# Reading the mutations of a nanobody against ribosome-binding factor A

Target, bacterial ribosome-binding factor A: METTRQNKISRLLQKELSDIFLAETRKTHGIIVSVSVVRVSPDLSTAKAYLSIFPPEKGAEMIANINANAKTIRYELSQRVRYQLRKTPELSFFLDDSLDYIENIDALLKK

Starting nanobody, numbered sequentially along its chain: QWQLVESGGGLVQAGGSLRLSCTASGFTFSDYRMGWYRQTAGNEREWVAFISLRGDPVYADSVEGRFTISRDNAKNTVYLQMNSLKPEDTAVYYCAAILTLYFSPEEGAYWGQGTPVTVSS

Structure prediction before any mutation:
């Protein structure tokens, strides 16, 4: 069950991570990273960020790179949210499979 | 046109110290986040340390407490002070000017040529 504070922090982190990845997209030579949703733990110590990566075939490689750089990404996030949060959650990044989900829904509907 | 030149590598006994330097030219050094990476034969480059535009450091868990990154924008130089060295720190160390926060080694940084560090037991 997510609290109001968890939801507010999740929306803040999604917005600020989106801005970080948007700034980085111009530097990544045709790879686009979007933040779909952020889920913060109940104790606010960790956050899971779900990313959509284009082109999709780059997804696994980019998730590995992003997680390898999670501490530096967390540092940049902390600078953006330091007046709203005393401590920035530790970050983990995952592929958003919503495109696959939509394709699975399409398959079920065609039956 | 841009260049990063590492120095300070060498052979040292376990428990010893080395100080690496990386001098930059051909770009506005103060506009770039800087990092140190290392690589052993047959493996991918491993991130070691990062320093922000403001001089705030971040370290990999394996080196935190033993290594210190710093920068001197007036000298276009980033440093890595390596203390309490262990044999597993043996690698070629690379300086990087970071173009993106989540780059592969080939796409997201300006790289130096590397300086070898060997830590003997």
């Amino acid at each position: 069950m997510e609290t109001t504070r968890q939801n507010k922090i999740s929306r803040l982190l999604q917005k600020e991570l989106s801005d970080i990845f948007l700034a980085e997209t111009r530097k990544t030579h045709g790879i686009i990273v979007s933040v779909s949703v952020v889920r913060v733990s109940p104790d606010l110590s960790t956050a899971k960020a779900y990313l959509s990566i284009f082109p999709p075939e780059k997804g696994a490689e980019m998730i590995a790179n992003i997680n390898a750089n999670a501490k530096t990404i967390r540092y940049e996030l902390s600078q953006r949210v330091r007046y709203q949060l005393r401590k920035t959650p530790e970050l983990s990044f995952f592929l958003d499979d919503s495109l696959d989900y939509i394709e699975n829904i399409d398959a079920l509907l065609k039956k | 046109q841009w260049q990063l030149v590492e120095s300070g590598g060498g052979l040292v006994q376990a428990g010893g110290s080395l100080r690496l330097s990386c001098t930059a030219s051909g770009f506005t050094f103060s506009d770039y986040r800087m990092g140190w990476y290392r690589q052993t034969a047959g493996n991918e480059r491993e991130w070691v340390a990062f320093i922000s535009l403001r001089g705030d450091p971040v370290y990999a868990d394996s080196v935190e407490g033993r290594f210190t990154i710093s920068r001197d924008n007036a000298k276009n130089t980033v440093y890595l002070q390596m203390n309490s060295l262990k044999p597993e720190d043996t690698a070629v160390y690379y300086c990087a000017a970071i173009l993106t926060l989540y780059f592969s080694p080939e796409e997201g940084a300006y790289w130096g040529q590397g300086t070898p560090v060997t830590v003997s037991s």

All structures and effects on binding here are computed, and none has been tested by experiment.

## 1. Glu107→Gln

What do you predict Glu107→Gln does to complex formation?

Result: Complex formation is predicted to be disfavoured, so we keep the starting design. Glu107, in the binder's CDR3 loop, only grazes the target's His29 and Ile31, yet the uncharged glutamine variant cannot be placed reliably on the target. Such light contacts do not explain the loss.

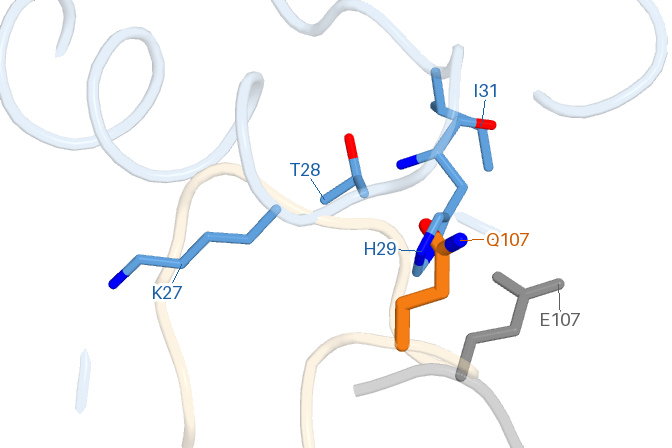
Glu107→Gln, overlaid on the earlier pose near target Lys27, Thr28, His29 and Ile31, with the old side chain gray, the new one orange and the target blue. Throughout, dashed lines are the polar contacts of just the one model drawn; the text follows the consensus of the predictions, so the two can differ.

## 2. Leu101→Tyr

Is Leu101→Tyr, also in CDR3, neutral as far as binding goes?

Result: Yes, it is predicted to be neutral, and leucine stays. Both residues make backbone hydrogen bonds to target Glu24 and Asn69. Leucine rests against target Glu24 and Glu76, while tyrosine keeps Glu24, reaches Ile20, Asn69, Thr72 and Ile73, and hydrogen-bonds to Glu76. The binder's Tyr102 gains contacts too, but its Trp47 and Ser52 lose some, which may cancel the benefit.

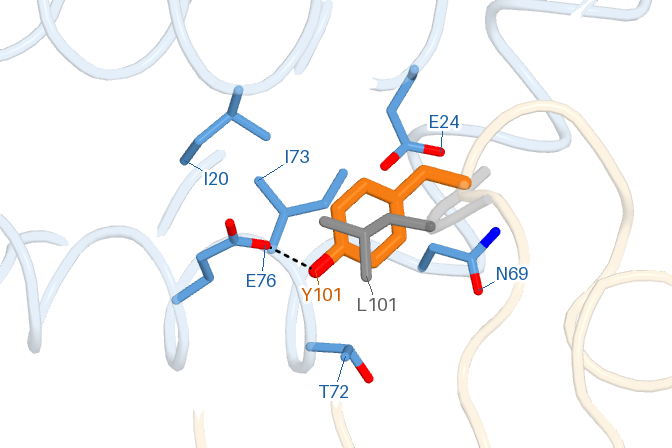
Leu101→Tyr among target Ile20, Glu24, Asn69, Thr72, Ile73 and Glu76.

## 3. Arg33→Leu

Would the nanobody bind better or worse after Arg33→Leu in CDR1?

Result: Far worse, by prediction, so arginine stays. Arg33 forms a salt bridge with target Glu76, although it also lies near the target's positive Lys27. Leucine yields no dependable model of the complex, suggesting that the bridge is worth more than relief from that repulsion.

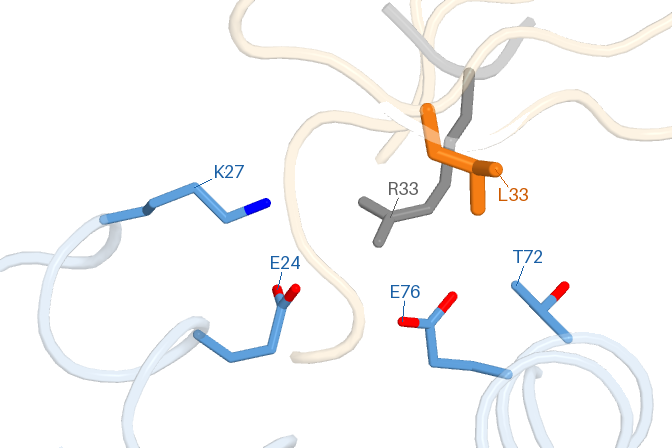
Arg33→Leu beside target Glu24, Lys27, Thr72 and Glu76.

## 4. Leu101→Thr

Does the Leu101→Thr variant hold the target more tightly?

Result: Seemingly not; its predicted grip loosens, and we keep leucine. Leu101 lies against target Glu24 and Glu76, whereas threonine leaves the binding arrangement uncertain. It is probably too short to cover the surface that leucine and tyrosine both reach.

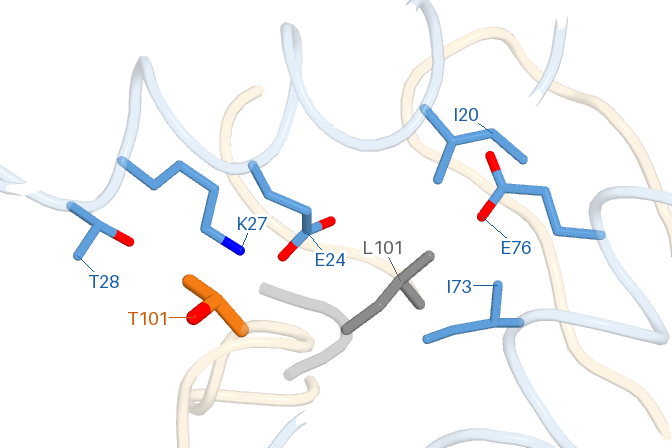
Leu101→Thr with target Ile20, Glu24, Ile73 and Glu76.

## 5. Phe50→Gln

Would swapping the best design so far for the Phe50→Gln variant improve our hit?

Result: No, it is a predicted setback, and phenylalanine stays. This CDR2 ring presses against Thr72 and Tyr75 on a target helix. With glutamine no convincing complex emerges, perhaps because a smaller, polar side chain gives up that packing without replacing it.

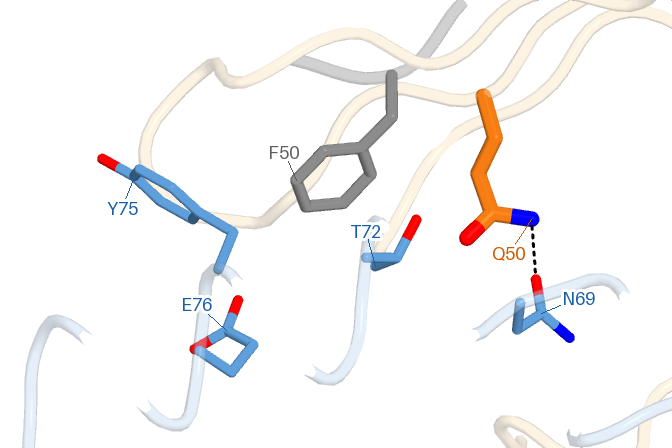
Phe50→Gln facing target Asn69, Thr72, Tyr75 and Glu76.

## 6. Tyr102→His

How should Tyr102→His in CDR3 affect complex formation?

Result: Complex formation is predicted to be favoured, making this the best design so far. Tyrosine contacts target Phe21, Glu24, Thr28, Val33, Met62 and Ile66; histidine contacts Glu24, Thr25, Val33 and Met62. The binder's Leu101 loses its packing with target Glu76, but its Phe103 settles against target Thr28, Ile31 and Met62. The smaller ring may let the loop sit more comfortably.

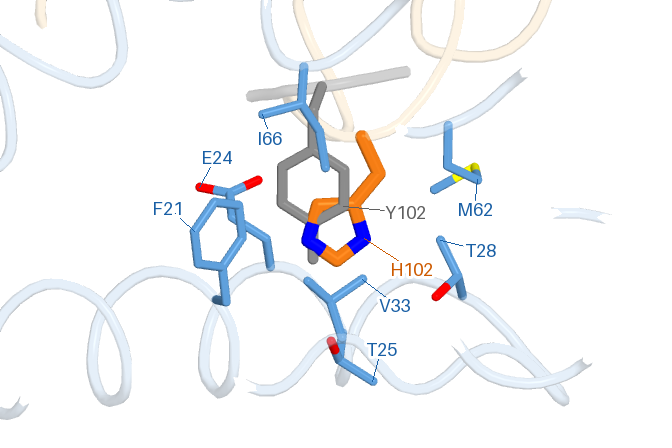
Tyr102→His among target Phe21, Glu24, Thr25, Thr28, Val33, Met62 and Ile66.

## 7. Phe103→Leu

Is Phe103→Leu, one step along the loop, a neutral change?

Result: No, it is predicted to be beneficial, and we carry it forward with His102. Leucine keeps phenylalanine's contact with target Thr28 but gives up Ile31 and Met62. Binder His102 gains a hydrogen bond to target Thr28, while binder Thr100 loses one to target Glu24. Less bulk may help the neighbouring residue fit, though the contacts offer no clear explanation.

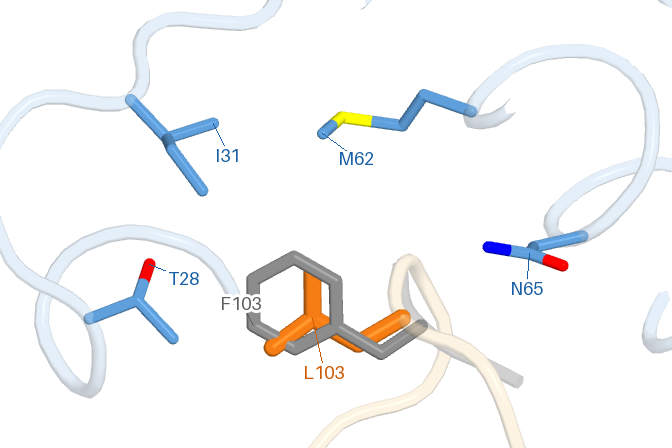
Phe103→Leu near target Thr28, Ile31, Met62 and Asn65.

## 8. Arg54→Ser

Would binding be better or worse after Arg54→Ser in CDR2?

Result: Much worse, according to the prediction, so arginine remains. Arg54 hydrogen-bonds to target Gln79 despite the like charge of target Arg82 nearby. The serine variant has no trustworthy placement, plausibly because its short side chain cannot span the gap to Gln79.

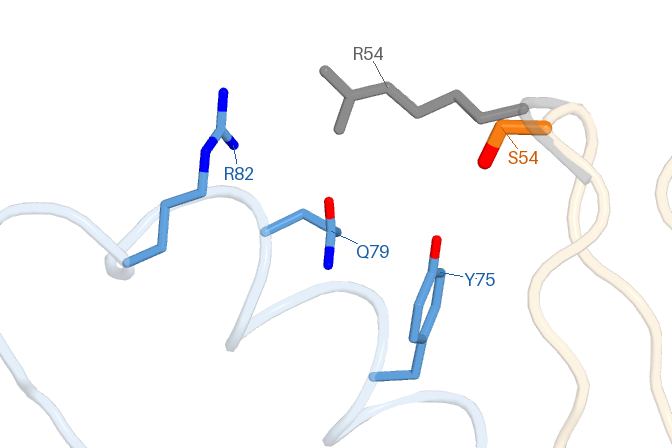
Arg54→Ser beside target Tyr75, Gln79 and Arg82.

## 9. Asp56→Tyr

Does Asp56→Tyr tighten the nanobody's hold?

Result: Seemingly not; the computed grip loosens greatly, and aspartate stays. Asp56, in CDR2, both touches target Tyr75 and hydrogen-bonds to it. With tyrosine the complex cannot be modelled with confidence. A bulky ring probably cannot reproduce that close polar contact.

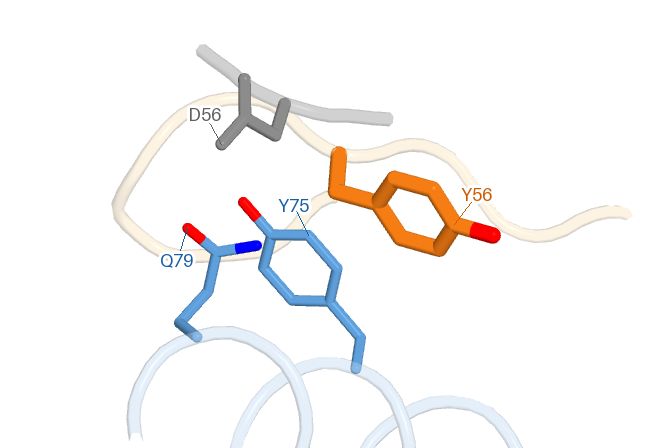
Asp56→Tyr beside target Tyr75 and Gln79.

## 10. Leu101→Arg

Would trading the best design so far for the Leu101→Arg variant be an improvement?

Result: No, a large setback is predicted, and leucine is kept. In this design Leu101 nestles against target Glu24, Asn69, Thr72 and Ile73, with its backbone hydrogen bonds intact. Arginine gives no reliable complex. Despite the nearby glutamate, the site appears to prefer a sizeable, uncharged side chain.

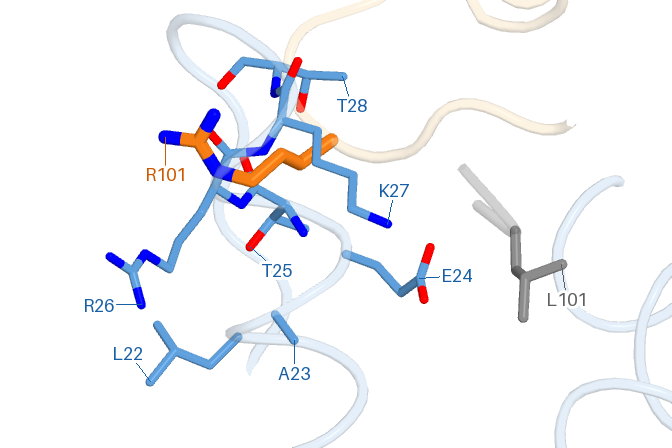
Leu101→Arg, overlaid on the earlier pose, with target residues Leu22 through Thr28.

## 11. Phe50→Trp

What do you expect Phe50→Trp to do to complex formation?

Result: It is predicted to be strongly disfavoured, so we keep Phe50. Phenylalanine fits against target Thr72 and Tyr75, but with tryptophan the binder's position is uncertain. Being aromatic seems insufficient, and the rigid double ring may be too wide for this space.

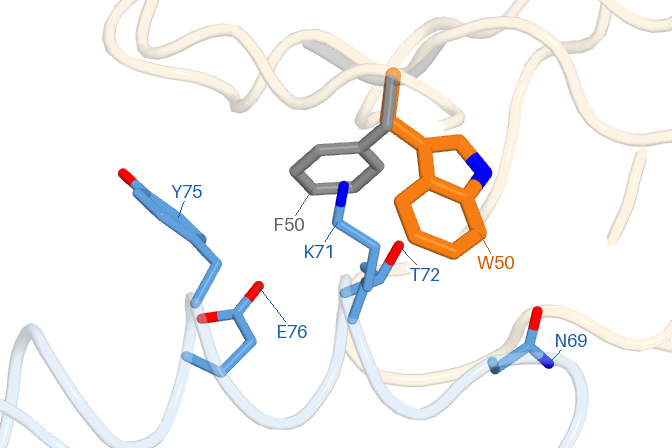
Phe50→Trp, overlaid on the earlier pose, near target Asn69, Lys71, Thr72, Tyr75 and Glu76.

## 12. Leu103→Ser

Is Leu103→Ser neutral for binding?

Result: No, it is predicted to be highly detrimental, and leucine stays. Leu103 leans on target Thr28, whereas serine leaves no well-defined complex. Taken with phenylalanine, this suggests that the position needs a nonpolar side chain of moderate size.

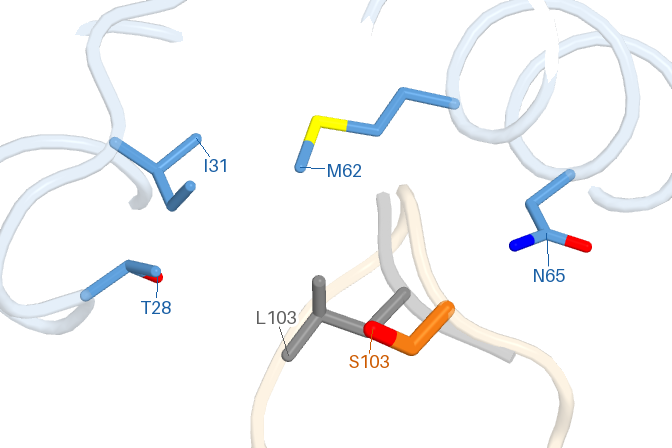
Leu103→Ser near target Thr28, Ile31, Met62 and Asn65.

## 13. His102→Ile

Would the nanobody bind better or worse after His102→Ile?

Result: Better, by prediction, so Ile102 joins Leu103 in the best design so far. Isoleucine retains histidine's contacts with target Glu24, Thr25, Met62 and Ile66, adds Phe21, and replaces the hydrogen bond to Thr28 with packing. Binder Thr100 now hydrogen-bonds to the side chain and backbone of target Glu24, although binder Glu107 comes near the like-charged target Glu61. A compact hydrophobic residue seems to suit this largely nonpolar patch.

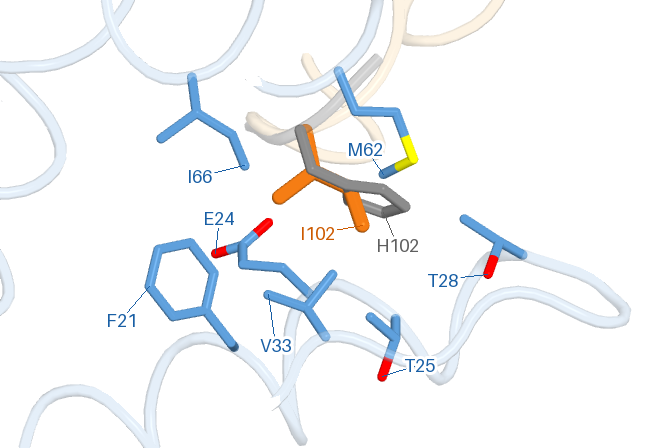
His102→Ile among target Phe21, Glu24, Thr25, Thr28, Val33, Met62 and Ile66.

## 14. Ile102→Phe

Does the Ile102→Phe variant hold on more tightly?

Result: Seemingly not; its predicted grip is far looser, and isoleucine remains. Phenylalanine keeps isoleucine's partners and adds target Ile31 and Val33, plus a backbone hydrogen bond to Asn65. Binder Leu103 and Pro105 also gain contacts. In CDR2, however, Ser52 and Asp56 lose their hydrogen bonds to target Tyr75, and Arg54 loses its bond to target Gln79. A large ring may shift the whole binder, buying local packing at a cost elsewhere.

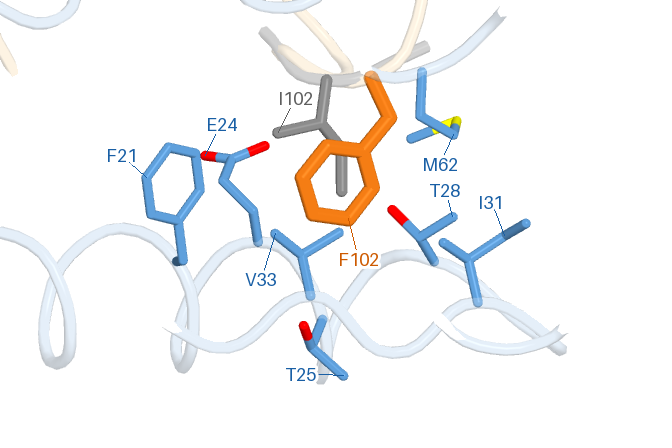
Ile102→Phe among target Phe21, Glu24, Thr25, Thr28, Ile31, Val33 and Met62.

## 15. Ser104→Asp

Would adopting Ser104→Asp improve our hit?

Result: No, it is predicted to be a lateral change, so serine stays. This CDR3 residue only brushes target Glu61 and Asn65, and aspartate brushes Asn65 alone. There seems to be little here to gain or lose.

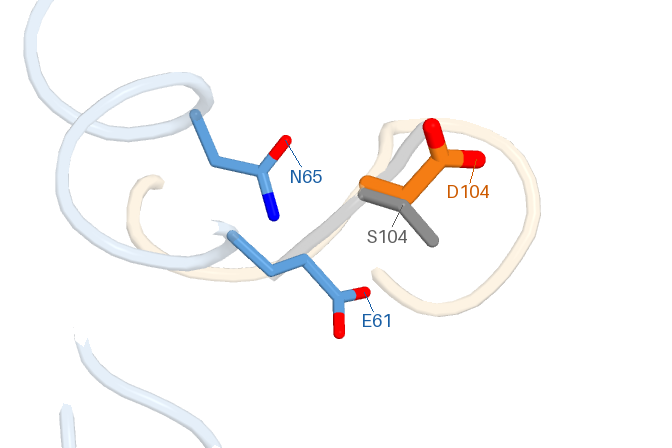
Ser104→Asp near target Glu61 and Asn65.

## 16. Phe50→Arg

What is your prediction for complex formation with Phe50→Arg?

Result: It is predicted to be essentially unaffected, and phenylalanine stays. Arginine still lies against target Thr72, leaves Tyr75, and hydrogen-bonds to Asn69 and Thr72. Meanwhile binder Ser52 loses its hold on target Tyr75, and binder Arg54 its bond to target Gln79. The new bonds may balance these losses, with arginine offering more reach than glutamine and more flexibility than tryptophan.

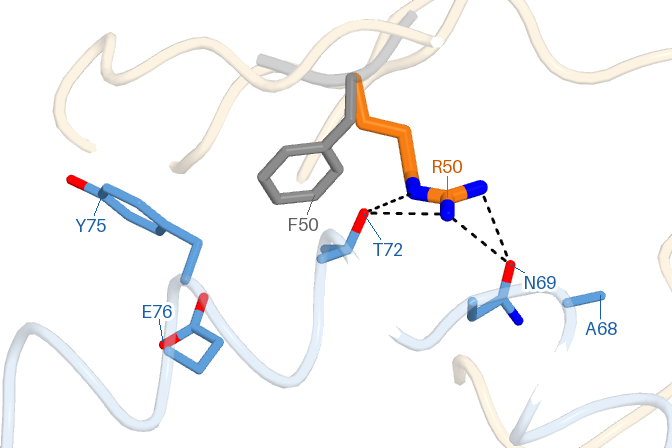
Phe50→Arg facing target Ala68, Asn69, Thr72, Tyr75 and Glu76.

## 17. Val58→Ala

Is Val58→Ala in CDR2 a neutral mutation?

Result: No, it is predicted to be very damaging, so we keep valine. Val58 sits against target Lys71 and Tyr75, and the alanine variant finds no assured position on the target. Trimming the side chain probably leaves a gap beside the tyrosine ring and the lysine's hydrocarbon stem.

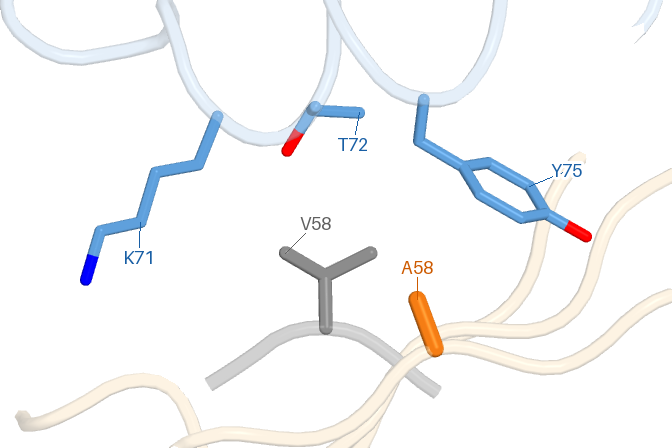
Val58→Ala beside target Lys71, Thr72 and Tyr75.

## 18. Ser104→Ala

Would binding be better or worse after Ser104→Ala?

Result: Neither; it is expected to be similar, and serine remains. Serine skims target Glu61 and Asn65, and alanine only Asn65. As with aspartate, the outcome suggests that the hydroxyl contributes little.

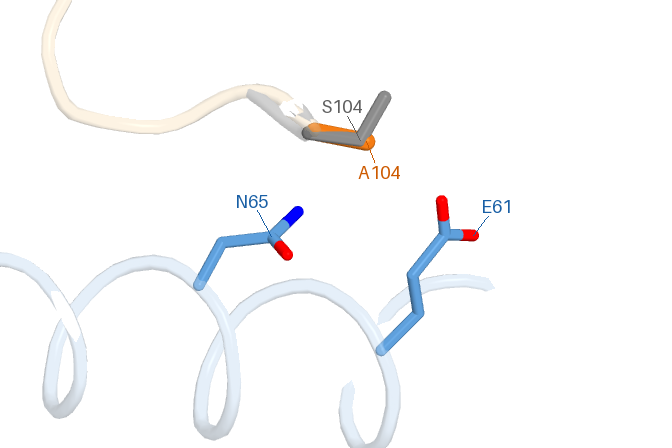
Ser104→Ala near target Glu61 and Asn65.

## 19. Leu99→Lys

Does Leu99→Lys in CDR3 give a tighter hold?

Result: Seemingly not; the modelled grip stays similar, and leucine is retained. Either residue makes only glancing contact with target Glu24 and Lys27, so the added charge probably sits too far out to matter.

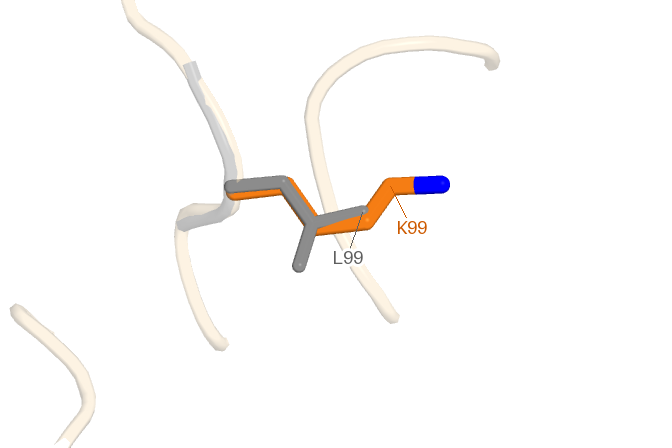
Leu99→Lys, with no target residue close enough to be drawn.

## What does this target want from a binder?

The best design overall carries Tyr102→Ile and Phe103→Leu. It is predicted to bind far better than the start, with a confidently modelled interface.

Final sequence: QWQLVESGGGLVQAGGSLRLSCTASGFTFSDYRMGWYRQTAGNEREWVAFISLRGDPVYADSVEGRFTISRDNAKNTVYLQMNSLKPEDTAVYYCAAILTLILSPEEGAYWGQGTPVTVSS

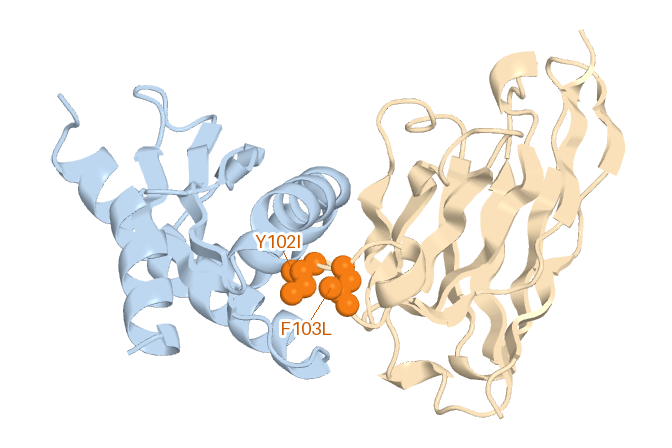
The whole final complex, with the target pale blue, the binder pale orange and the side chains that differ from the start as orange spheres.

In CDR3, the predictions favour a run of medium-sized hydrophobic residues. Leu101 lies between target Glu24 and the helix bearing Asn69, Thr72 and Ile73; tyrosine is tolerated there, while threonine and arginine fare poorly. Ile102 fits the patch around target Phe21, Met62 and Ile66, and Leu103 covers target Thr28. Large rings at binder positions 102 and 103 are disfavoured even when they touch more of the target, as is serine at 103.

Along the target helix from Lys71 to Gln79, the predictions favour keeping the binder's close packing and polar partners. That means Val58 against Lys71 and Tyr75, Asp56 bonded to Tyr75, Arg54 reaching Gln79, and Arg33 bridging to Glu76 and to Glu24 across the site. Binder position 50 suits phenylalanine and accepts arginine, but neither glutamine nor tryptophan. The framework's Asp61 and Glu64 also form salt bridges with target Lys71, though no variant tests them.

At the binder's edges, positions 99 and 104 tolerate the mutations tried, while Glu107 is favoured over glutamine for reasons the contacts do not reveal. Overall, the predictions favour a snug, nonpolar CDR3 that leaves the CDR2 hydrogen bonds in place.